# An antibody Fv against the carrier domain of pydA

Our target is the carrier domain of the hybrid PKS-NRPS synthetase pydA from Acremonium sp.

Here is its sequence: TQLTEAESELAQIWKDVLPQQLQEVHLIDGASDFFQVGGNSMLLIELRRLVASRLQVDIPLLRLFESSTLGAMAAVIQDLS

And here is our starting Fv, with each chain numbered sequentially: VH: QVQLQESGPGLVKPSETLSLTCTVSGFSISDNNWHWVRQAPGKGLEWLGVIEKSGSTYYNTPFTSRLTISVDTSKNQFSLKLSSVTAADTAVYYCARQFFIVFDHWGQGTLVTVSS VL: EIVLTQSPDFQSVTPKEKVTITCRASQSVGENLHWYQQKPDQSPKLLIKHASYLESGIPSRFSGSGSGTDFTLTINSLEAEDAATYYCQQESRYSNTFGQGTKLEIK

A model of the two together, with the target as the first chain:
């Protein structure tokens, strides 16, 4: 039920990317999928940009598509950091 | 619980090598990047260098000829050696974990005095 | 080689006042500027990351703003426990720089 440190950091970025209304109705945990909670490919591009600027991790967009849950995405990002 | 603890001699003679160890619990040393930062009495923070999970090291320019940072994964420790010390190296030495781009966990610090 | 200059070096403040501390970088650092608090005889504590993002567990009276070369840390209603020295930090993969510090004391 508790997020890992990396998941917590990434969750903040997700909340900054995702529509505000959806944030208020969703619990985000490690199993939450970016595309299921209101994300789309345009928002994933913005997510990639914020990950690069805030976390200084340059991750290919395809890797984000392939690891679209909060937990899987955080793990890939942390591994590349 | 995550803890970083610096250890080593508190007194070092001029021209000798200052040697400190940071013992890490709660994280794997090999999965993170680790920094040393020091603070002379009454002065500000001075970054010394980093050892990355890859094994790469980067040192602040004034220290490149005197500083070595290394890791011992079997003991979950990383270390600092600063050679040819002078009184100017008297400081509190901190170890710190880099989480992405910030230093989110710091040791308590250990004072090292360089004196005859 | 990026130099961070904080202002002021020292400020004597009254509880409940709004306090503003600035940090100026010698060249643009984008938003890669972080703030730390250090109380006497303690290690530094992360407050603000990436110019404006509050670290978990830090009171909401703290906020940060800025980008490029000019950055501000604000304490909107100072409390007695906020007496400390505050440092800005610029980071890069190869080097890190701290500002000289701003010491806040309670009147």
């Amino acid at each position: 039920t508790q997020l890992t440190e990396a998941e917590s950091e990434l969750a903040q970025i997700w909340k900054d990317v995702l529509p505000q209304q959806l944030q208020e109705v969703h619990l985000i945990d490690g199993a939450s999928d970016f595309f299921q909670v209101g994300g789309n490919s345009m928002l994933l591009i913005e997510l990639r940009r914020l990950v690069a600027s805030r976390l200084q991790v340059d991750i290919p967009l395809l890797r984000l598509f392939e690891s679209s849950t909060l937990g899987a995405m955080a793990a890939v990002i942390q591994d590349l950091s | 619980q995550v803890q970083l603890q610096e250890s080593g001699p508190g007194l070092v003679k001029p021209s000798e090598t200052l040697s400190l160890t940071c013992t890490v619990s709660g994280f794997s040393i090999s999965d993170n990047n680790w920094h040393w930062v020091r603070q002379a009495p009454g002065k500000g923070l001075e970054w010394l260098g980093v050892i990355e999970k890859s094994g790469s090291t980067y040192y602040n320019t004034p220290f490149t000829s005197r500083l070595t940072i290394s890791v011992d994964t079997s003991k979950n420790q990383f270390s600092l050696k600063l050679s040819s010390v002078t009184a100017a190296d008297t400081a509190v030495y901190y170890c710190a974990r880099q989480f992405f781009i910030v230093f989110d966990h710091w040791g308590q610090g250990t004072l090292v005095t360089v004196s005859s | 080689e990026i130099v961070l200059t904080q202002s002021p070096d020292f400020q004597s403040v009254t509880p409940k006042e709004k306090v503003t501390i600035t940090c100026r970088a010698s060249q643009s650092v984008g938003e890669n500027l972080h703030w730390y608090q250090q109380k006497p005889d303690q290690s530094p504590k992360l407050l603000i990351k990436h110019a404006s993002y509050l670290e978990s567990g830090i009171p909401s009276r703290f906020s940060g703003s800025g980008s490029g070369t000019d950055f501000t840390l604000t304490i909107n209603s100072l409390e007695a426990e906020d007496a400390a020295t505050y440092y800005c930090q610029q980071e890069s993969r190869y080097s890190n720089t701290f500002g000289q510090g701003t010491k806040l004391e309670i009147k």

Every structure and every effect on binding I describe comes from a computer prediction, and none has been measured.

## The light chain at target Q56

We begin with light E91H, in CDR-L3. Its predicted affinity is greatly improved over the starting design, our initial baseline. The glutamate makes a hydrogen bond to Q56, in a loop of the target, and the histidine keeps that partner through a hydrogen bond involving the backbone. So small a change in contacts hardly explains the gain, though shedding a negative charge may help against a site with several acidic residues. Light H91 joins the baseline.

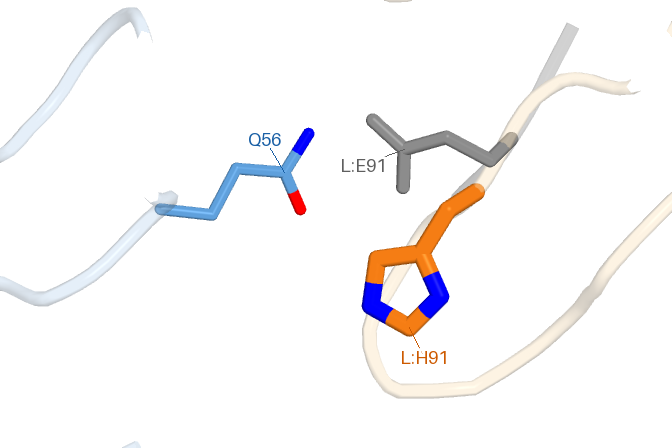
Light E91H beside target Q56, with the old side chain in gray, the new one in orange and the target in blue. Each close-up shows one of several predicted models, with close polar atoms joined by dashes; the description keeps to bonds found in a majority of the models.

## The heavy chain at the two ends of the target sequence

Now take heavy K53L, in CDR-H2. According to the structural model, it sharply decreases binding. The lysine donates hydrogen bonds to the backbone of target Q78 and D79. A leucine side chain has no donor to offer, and the model cannot place this variant on the target with confidence. We keep the lysine.

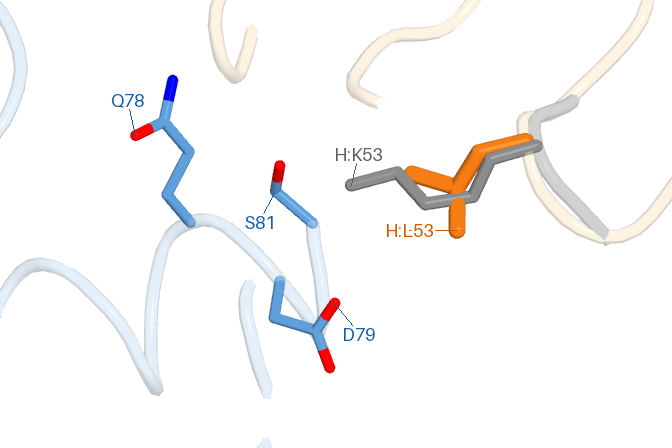
Heavy K53L, laid onto the baseline's pose, with target Q78, D79 and S81.

Next comes heavy F99V, in CDR-H3. Against the baseline, predicted binding is much weaker. The phenylalanine lies against E5, A6 and E9 on a target helix, while the valine variant has no reliable bound structure. Presumably a short, branched side chain cannot cover the stretch of helix that a flat ring does.

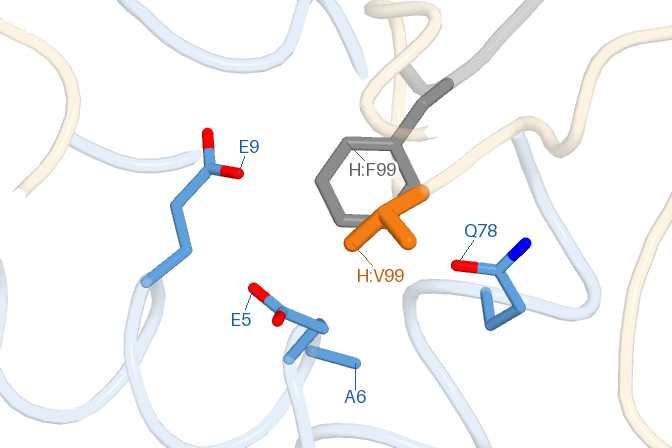
Heavy F99V with target E5, A6, E9 and Q78.

## Polar contacts at target Q56 and E5

The next round puts light H91T against the baseline, and the prediction comes back worse. The backbone hydrogen bond with target Q56 disappears, and the threonine finds no lasting contact in its place. Threonine is uncharged, so simply lacking the original negative charge seems insufficient to match histidine.

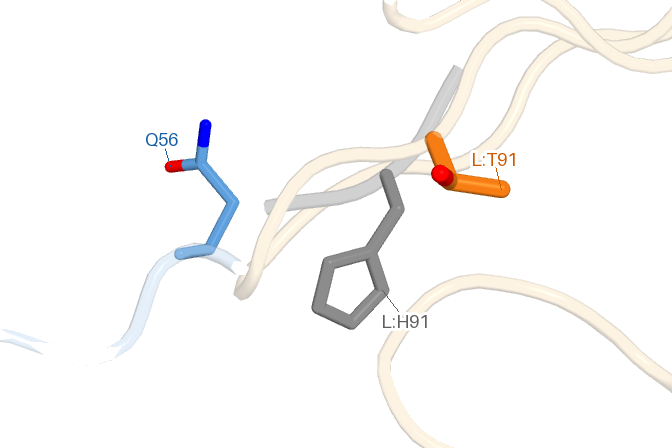
Light H91T with target Q56.

Then we have heavy R97I, at the base of CDR-H3. From what the model says, it likely diminishes binding a great deal. The arginine forms a salt bridge with target E5. Isoleucine cannot pair with that charge, and the bound arrangement becomes uncertain. Heavy D104 also sits near target E5, so the arginine may be easing the repulsion between two acids.

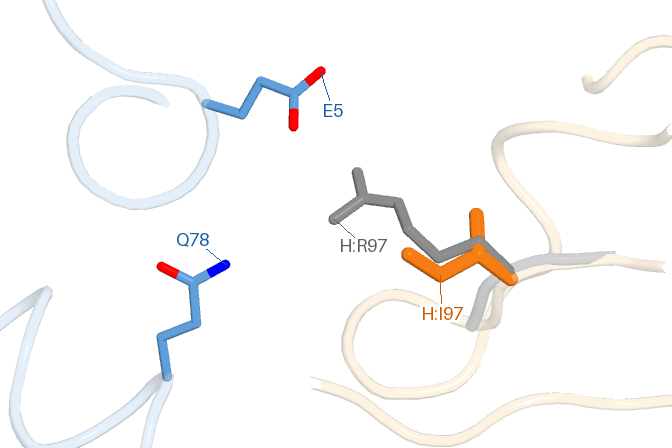
Heavy R97I, superimposed on the baseline's pose, with target E5 and Q78.

## Along CDR-H3

What happens with heavy F100L? Predicted binding goes down steeply. This phenylalanine touches target A6, E9, L55, V57, I77, Q78 and S81, bridging three stretches that lie far apart in sequence. With leucine, no dependable complex emerges. Since leucine is also hydrophobic, I infer that the ring's size and shape matter.

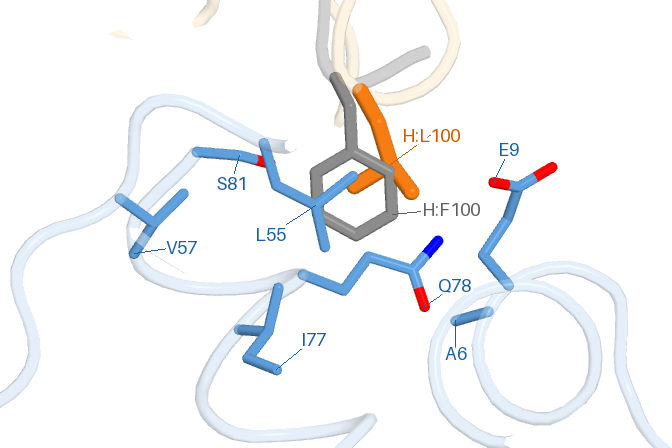
Heavy F100L among target A6, E9, L55, V57, I77, Q78 and S81.

One position along is heavy I101W, whose predicted affinity is greatly diminished versus the baseline. The isoleucine rests against target L55 and Q56. The tryptophan instead contacts target Q56 and S81 and makes a hydrogen bond to the Q56 backbone.

Its neighbours change too. Heavy F27 now reaches target E5, and light H50 reaches target L55 and Q56. But heavy K53 loses its bond to target D79, heavy F100 leaves target A6, and light Y53 loses its hydrogen bond to target R54. The bulky ring appears to shift the interface, a reminder to weigh new contacts against those they displace.

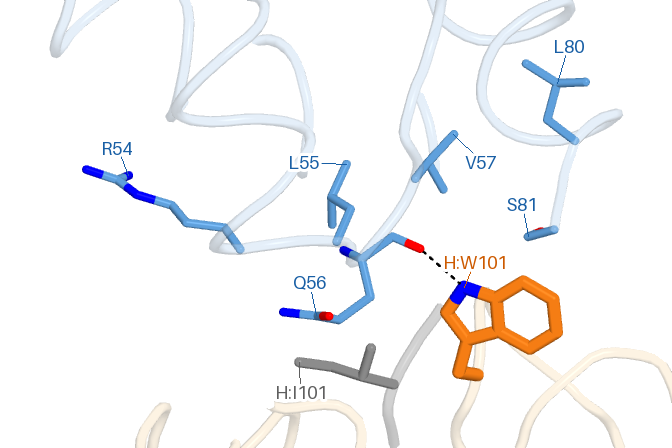
Heavy I101W with target R54, L55, Q56, V57, L80 and S81.

Consider heavy F99H. According to the model, it decreases binding by a wide margin. Where phenylalanine covers target E5, A6 and E9, histidine gives no trustworthy placement. It is still a ring, but a smaller and more polar one, which suggests that this patch prefers a broad nonpolar face.

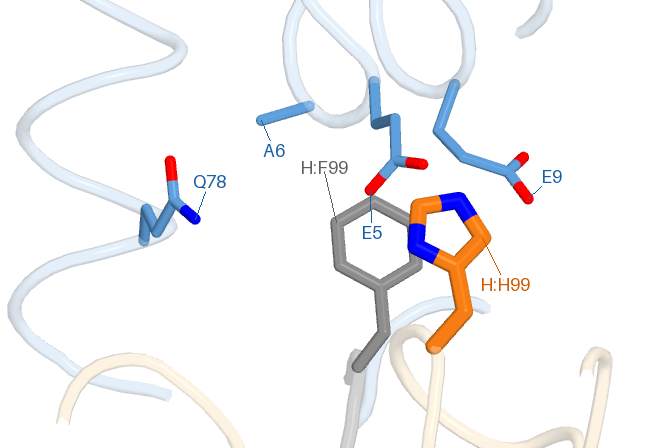
Heavy F99H beside target E5, A6, E9 and Q78.

Set heavy R97N against the baseline, and computed binding is far weaker. Asparagine can make hydrogen bonds, but it is short and neutral and cannot reproduce the salt bridge to target E5. The model is again unsure how the partners meet. With a polar and a nonpolar replacement both faring badly, arginine's charge and reach look important.

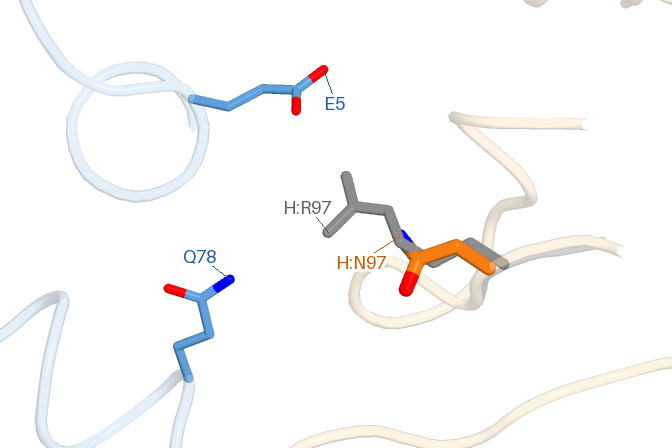
Heavy R97N with target E5 and Q78.

For heavy I101K, the prediction comes back far worse than the baseline. We trade a compact hydrophobe against target L55 and Q56 for a long, charged chain, and get no convincing complex. Burying that charge could be costly, and nearby target R54 might repel it.

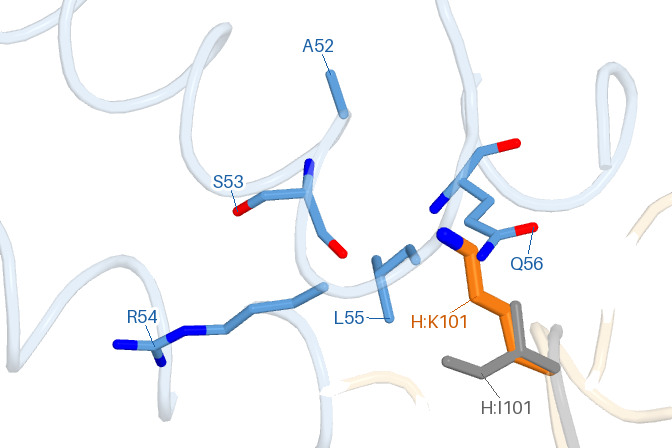
Heavy I101K, overlaid on the baseline's pose, with target A52 through Q56.

Now heavy F100V. From what the model says, it likely weakens binding severely. The phenylalanine's packing across three target segments gives way to a structure too uncertain to read. Valine is smaller even than leucine, so it probably leaves much of that space empty.

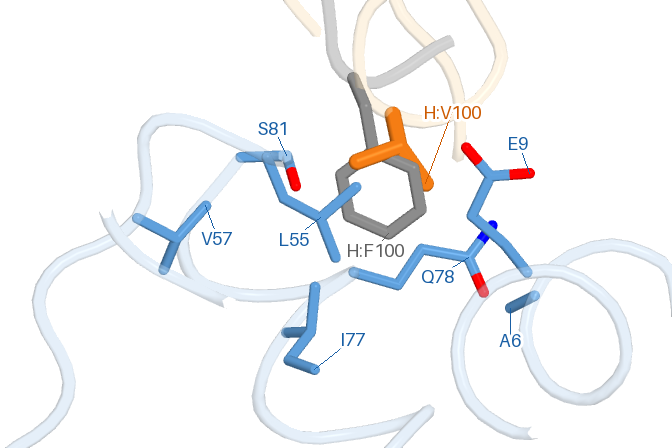
Heavy F100V among target A6, E9, L55, V57, I77, Q78 and S81.

And with a larger ring, heavy F100W? Predicted binding drops a long way. The model finds no settled fit to replace the phenylalanine's contacts around target L55, V57 and I77. Both smaller and larger side chains lose here, which points to a space closely matched to phenylalanine. Our baseline still carries only light E91H.

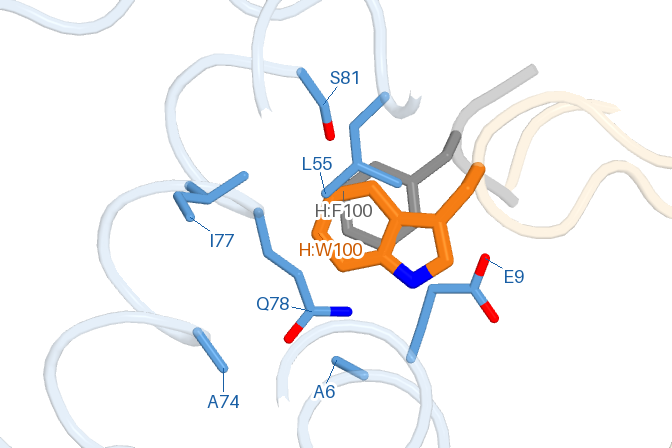
Heavy F100W among target A6, E9, L55, A74, I77, Q78 and S81.

## CDR-L1

This round brings light V29I. Its predicted affinity is improved over the baseline. Neither valine nor isoleucine holds a contact with the target, so the contacts do not explain the result. The extra carbon might improve packing within the antibody and steady its loops, but that is conjecture. We carry light I29 forward alongside light H91.

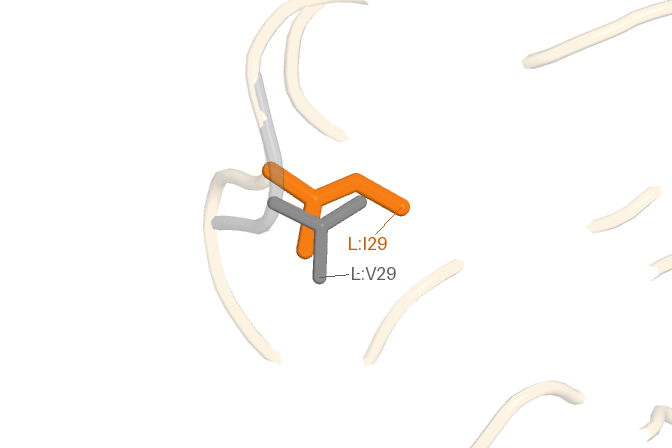
Light V29I, with no target residue close enough to be drawn.

## CDR-H3 at target E5, A6 and E9

We turn to heavy F99L. According to the structural model, it strongly decreases binding. Leucine still lies against target E5 and A6 but no longer reaches E9. Elsewhere, heavy H105 gains a hydrogen bond to target E5, while heavy F100 loses touch with target V57. Together with valine and histidine, this suggests that the position needs a full nonpolar ring, perhaps partly to keep its neighbour seated.

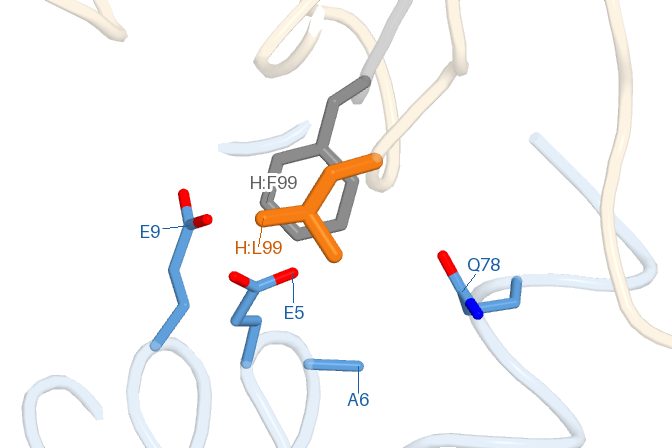
Heavy F99L with target E5, A6, E9 and Q78.

## Around target R54, L55 and Q56

Compare light H91L with the baseline, and modelled binding is weaker. Histidine has its backbone hydrogen bond with target Q56, whereas leucine only grazes that residue. Threonine loses the same bond, so histidine may be what holds the two loops in a suitable geometry.

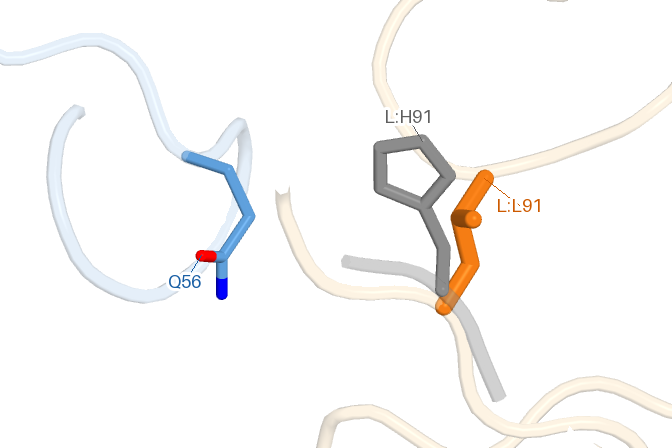
Light H91L with target Q56.

For light H50L, in CDR-L2, the computed result is far worse than the baseline. Both side chains lie against target R54, so the contacts offer no clear explanation. Histidine's flat shape or its capacity for hydrogen bonding may supply something leucine lacks. The histidine stays.

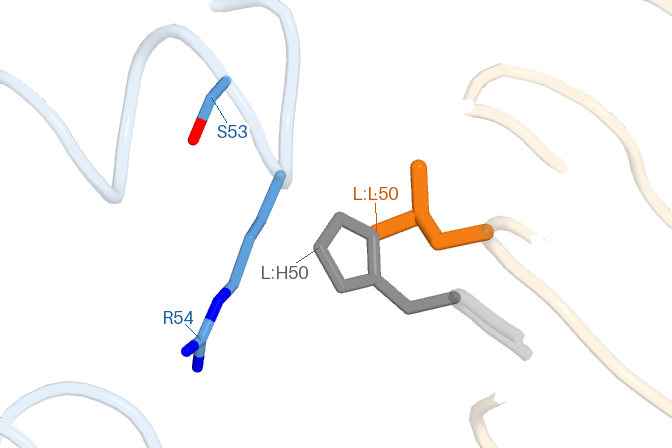
Light H50L with target S53 and R54.

Now heavy I101T. From what the model says, it likely enhances binding. In the current baseline the isoleucine contacts only target Q56, while threonine touches both L55 and Q56, as isoleucine does in earlier designs. Threonine keeps the branched shape but is smaller and carries a hydroxyl, which may suit a spot beside a glutamine without tryptophan's bulk or lysine's charge. Heavy T101 joins the baseline.

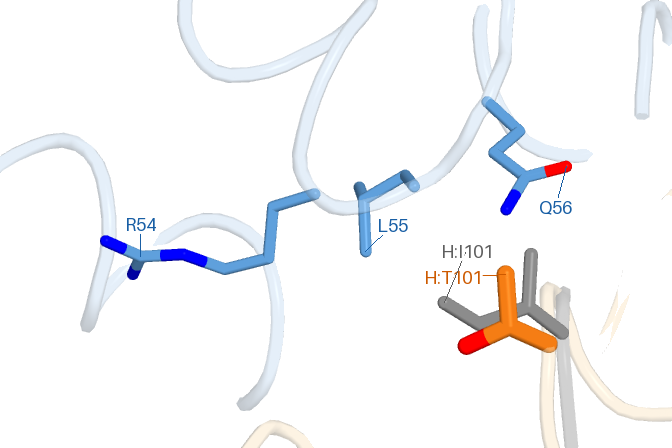
Heavy I101T with target R54, L55 and Q56.

## The whole interface

The best design in this series combines light E91H, light V29I and heavy I101T. It is predicted to bind far better than the start, and its interface is modelled with confidence.

Here is its sequence: VH: QVQLQESGPGLVKPSETLSLTCTVSGFSISDNNWHWVRQAPGKGLEWLGVIEKSGSTYYNTPFTSRLTISVDTSKNQFSLKLSSVTAADTAVYYCARQFFTVFDHWGQGTLVTVSS VL: EIVLTQSPDFQSVTPKEKVTITCRASQSIGENLHWYQQKPDQSPKLLIKHASYLESGIPSRFSGSGSGTDFTLTINSLEAEDAATYYCQQHSRYSNTFGQGTKLEIK

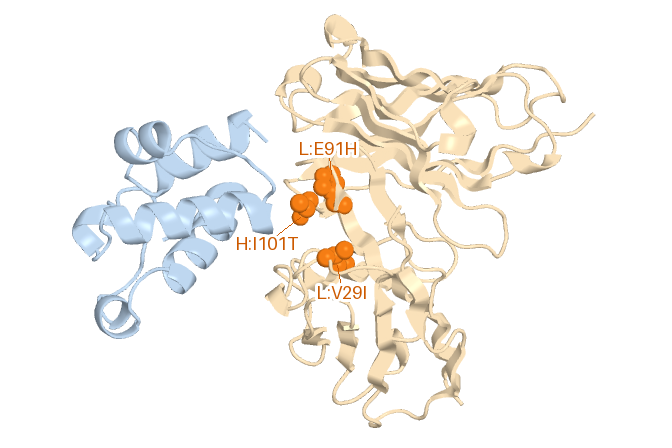
The whole final complex, with the target in pale blue, the binder in pale orange and the side chains that differ from the start as orange spheres.

So what does this target want from a binder? The predictions favor phenylalanines at heavy 99 and 100, the first covering target E5, A6 and E9, the second bridging three target segments. They also favor two long, positive side chains: heavy R97 to pair with target E5, and heavy K53 to bond with the backbone of target Q78, D79 and S81.

Around target R54 to Q56, they prefer a small, neutral threonine at heavy 101 and histidines at light 50 and 91. In the final model, light H50 also makes a hydrogen bond to target E9. Light K49 forms a salt bridge with target E9, and light Y53 contacts target Q12, D16 and R54, though no round tests either position. Away from direct contact, isoleucine is preferred to valine at light 29.

The predictions argue against resizing either phenylalanine, neutralizing heavy R97 or K53, putting a bulky ring or a positive charge at heavy 101, or giving up either light-chain histidine. Leucine loses at all five positions where it is tried, so hydrophobicity alone seems a poor guide here. What the predictions favor is a side chain matched in shape and polarity to its own patch of the target.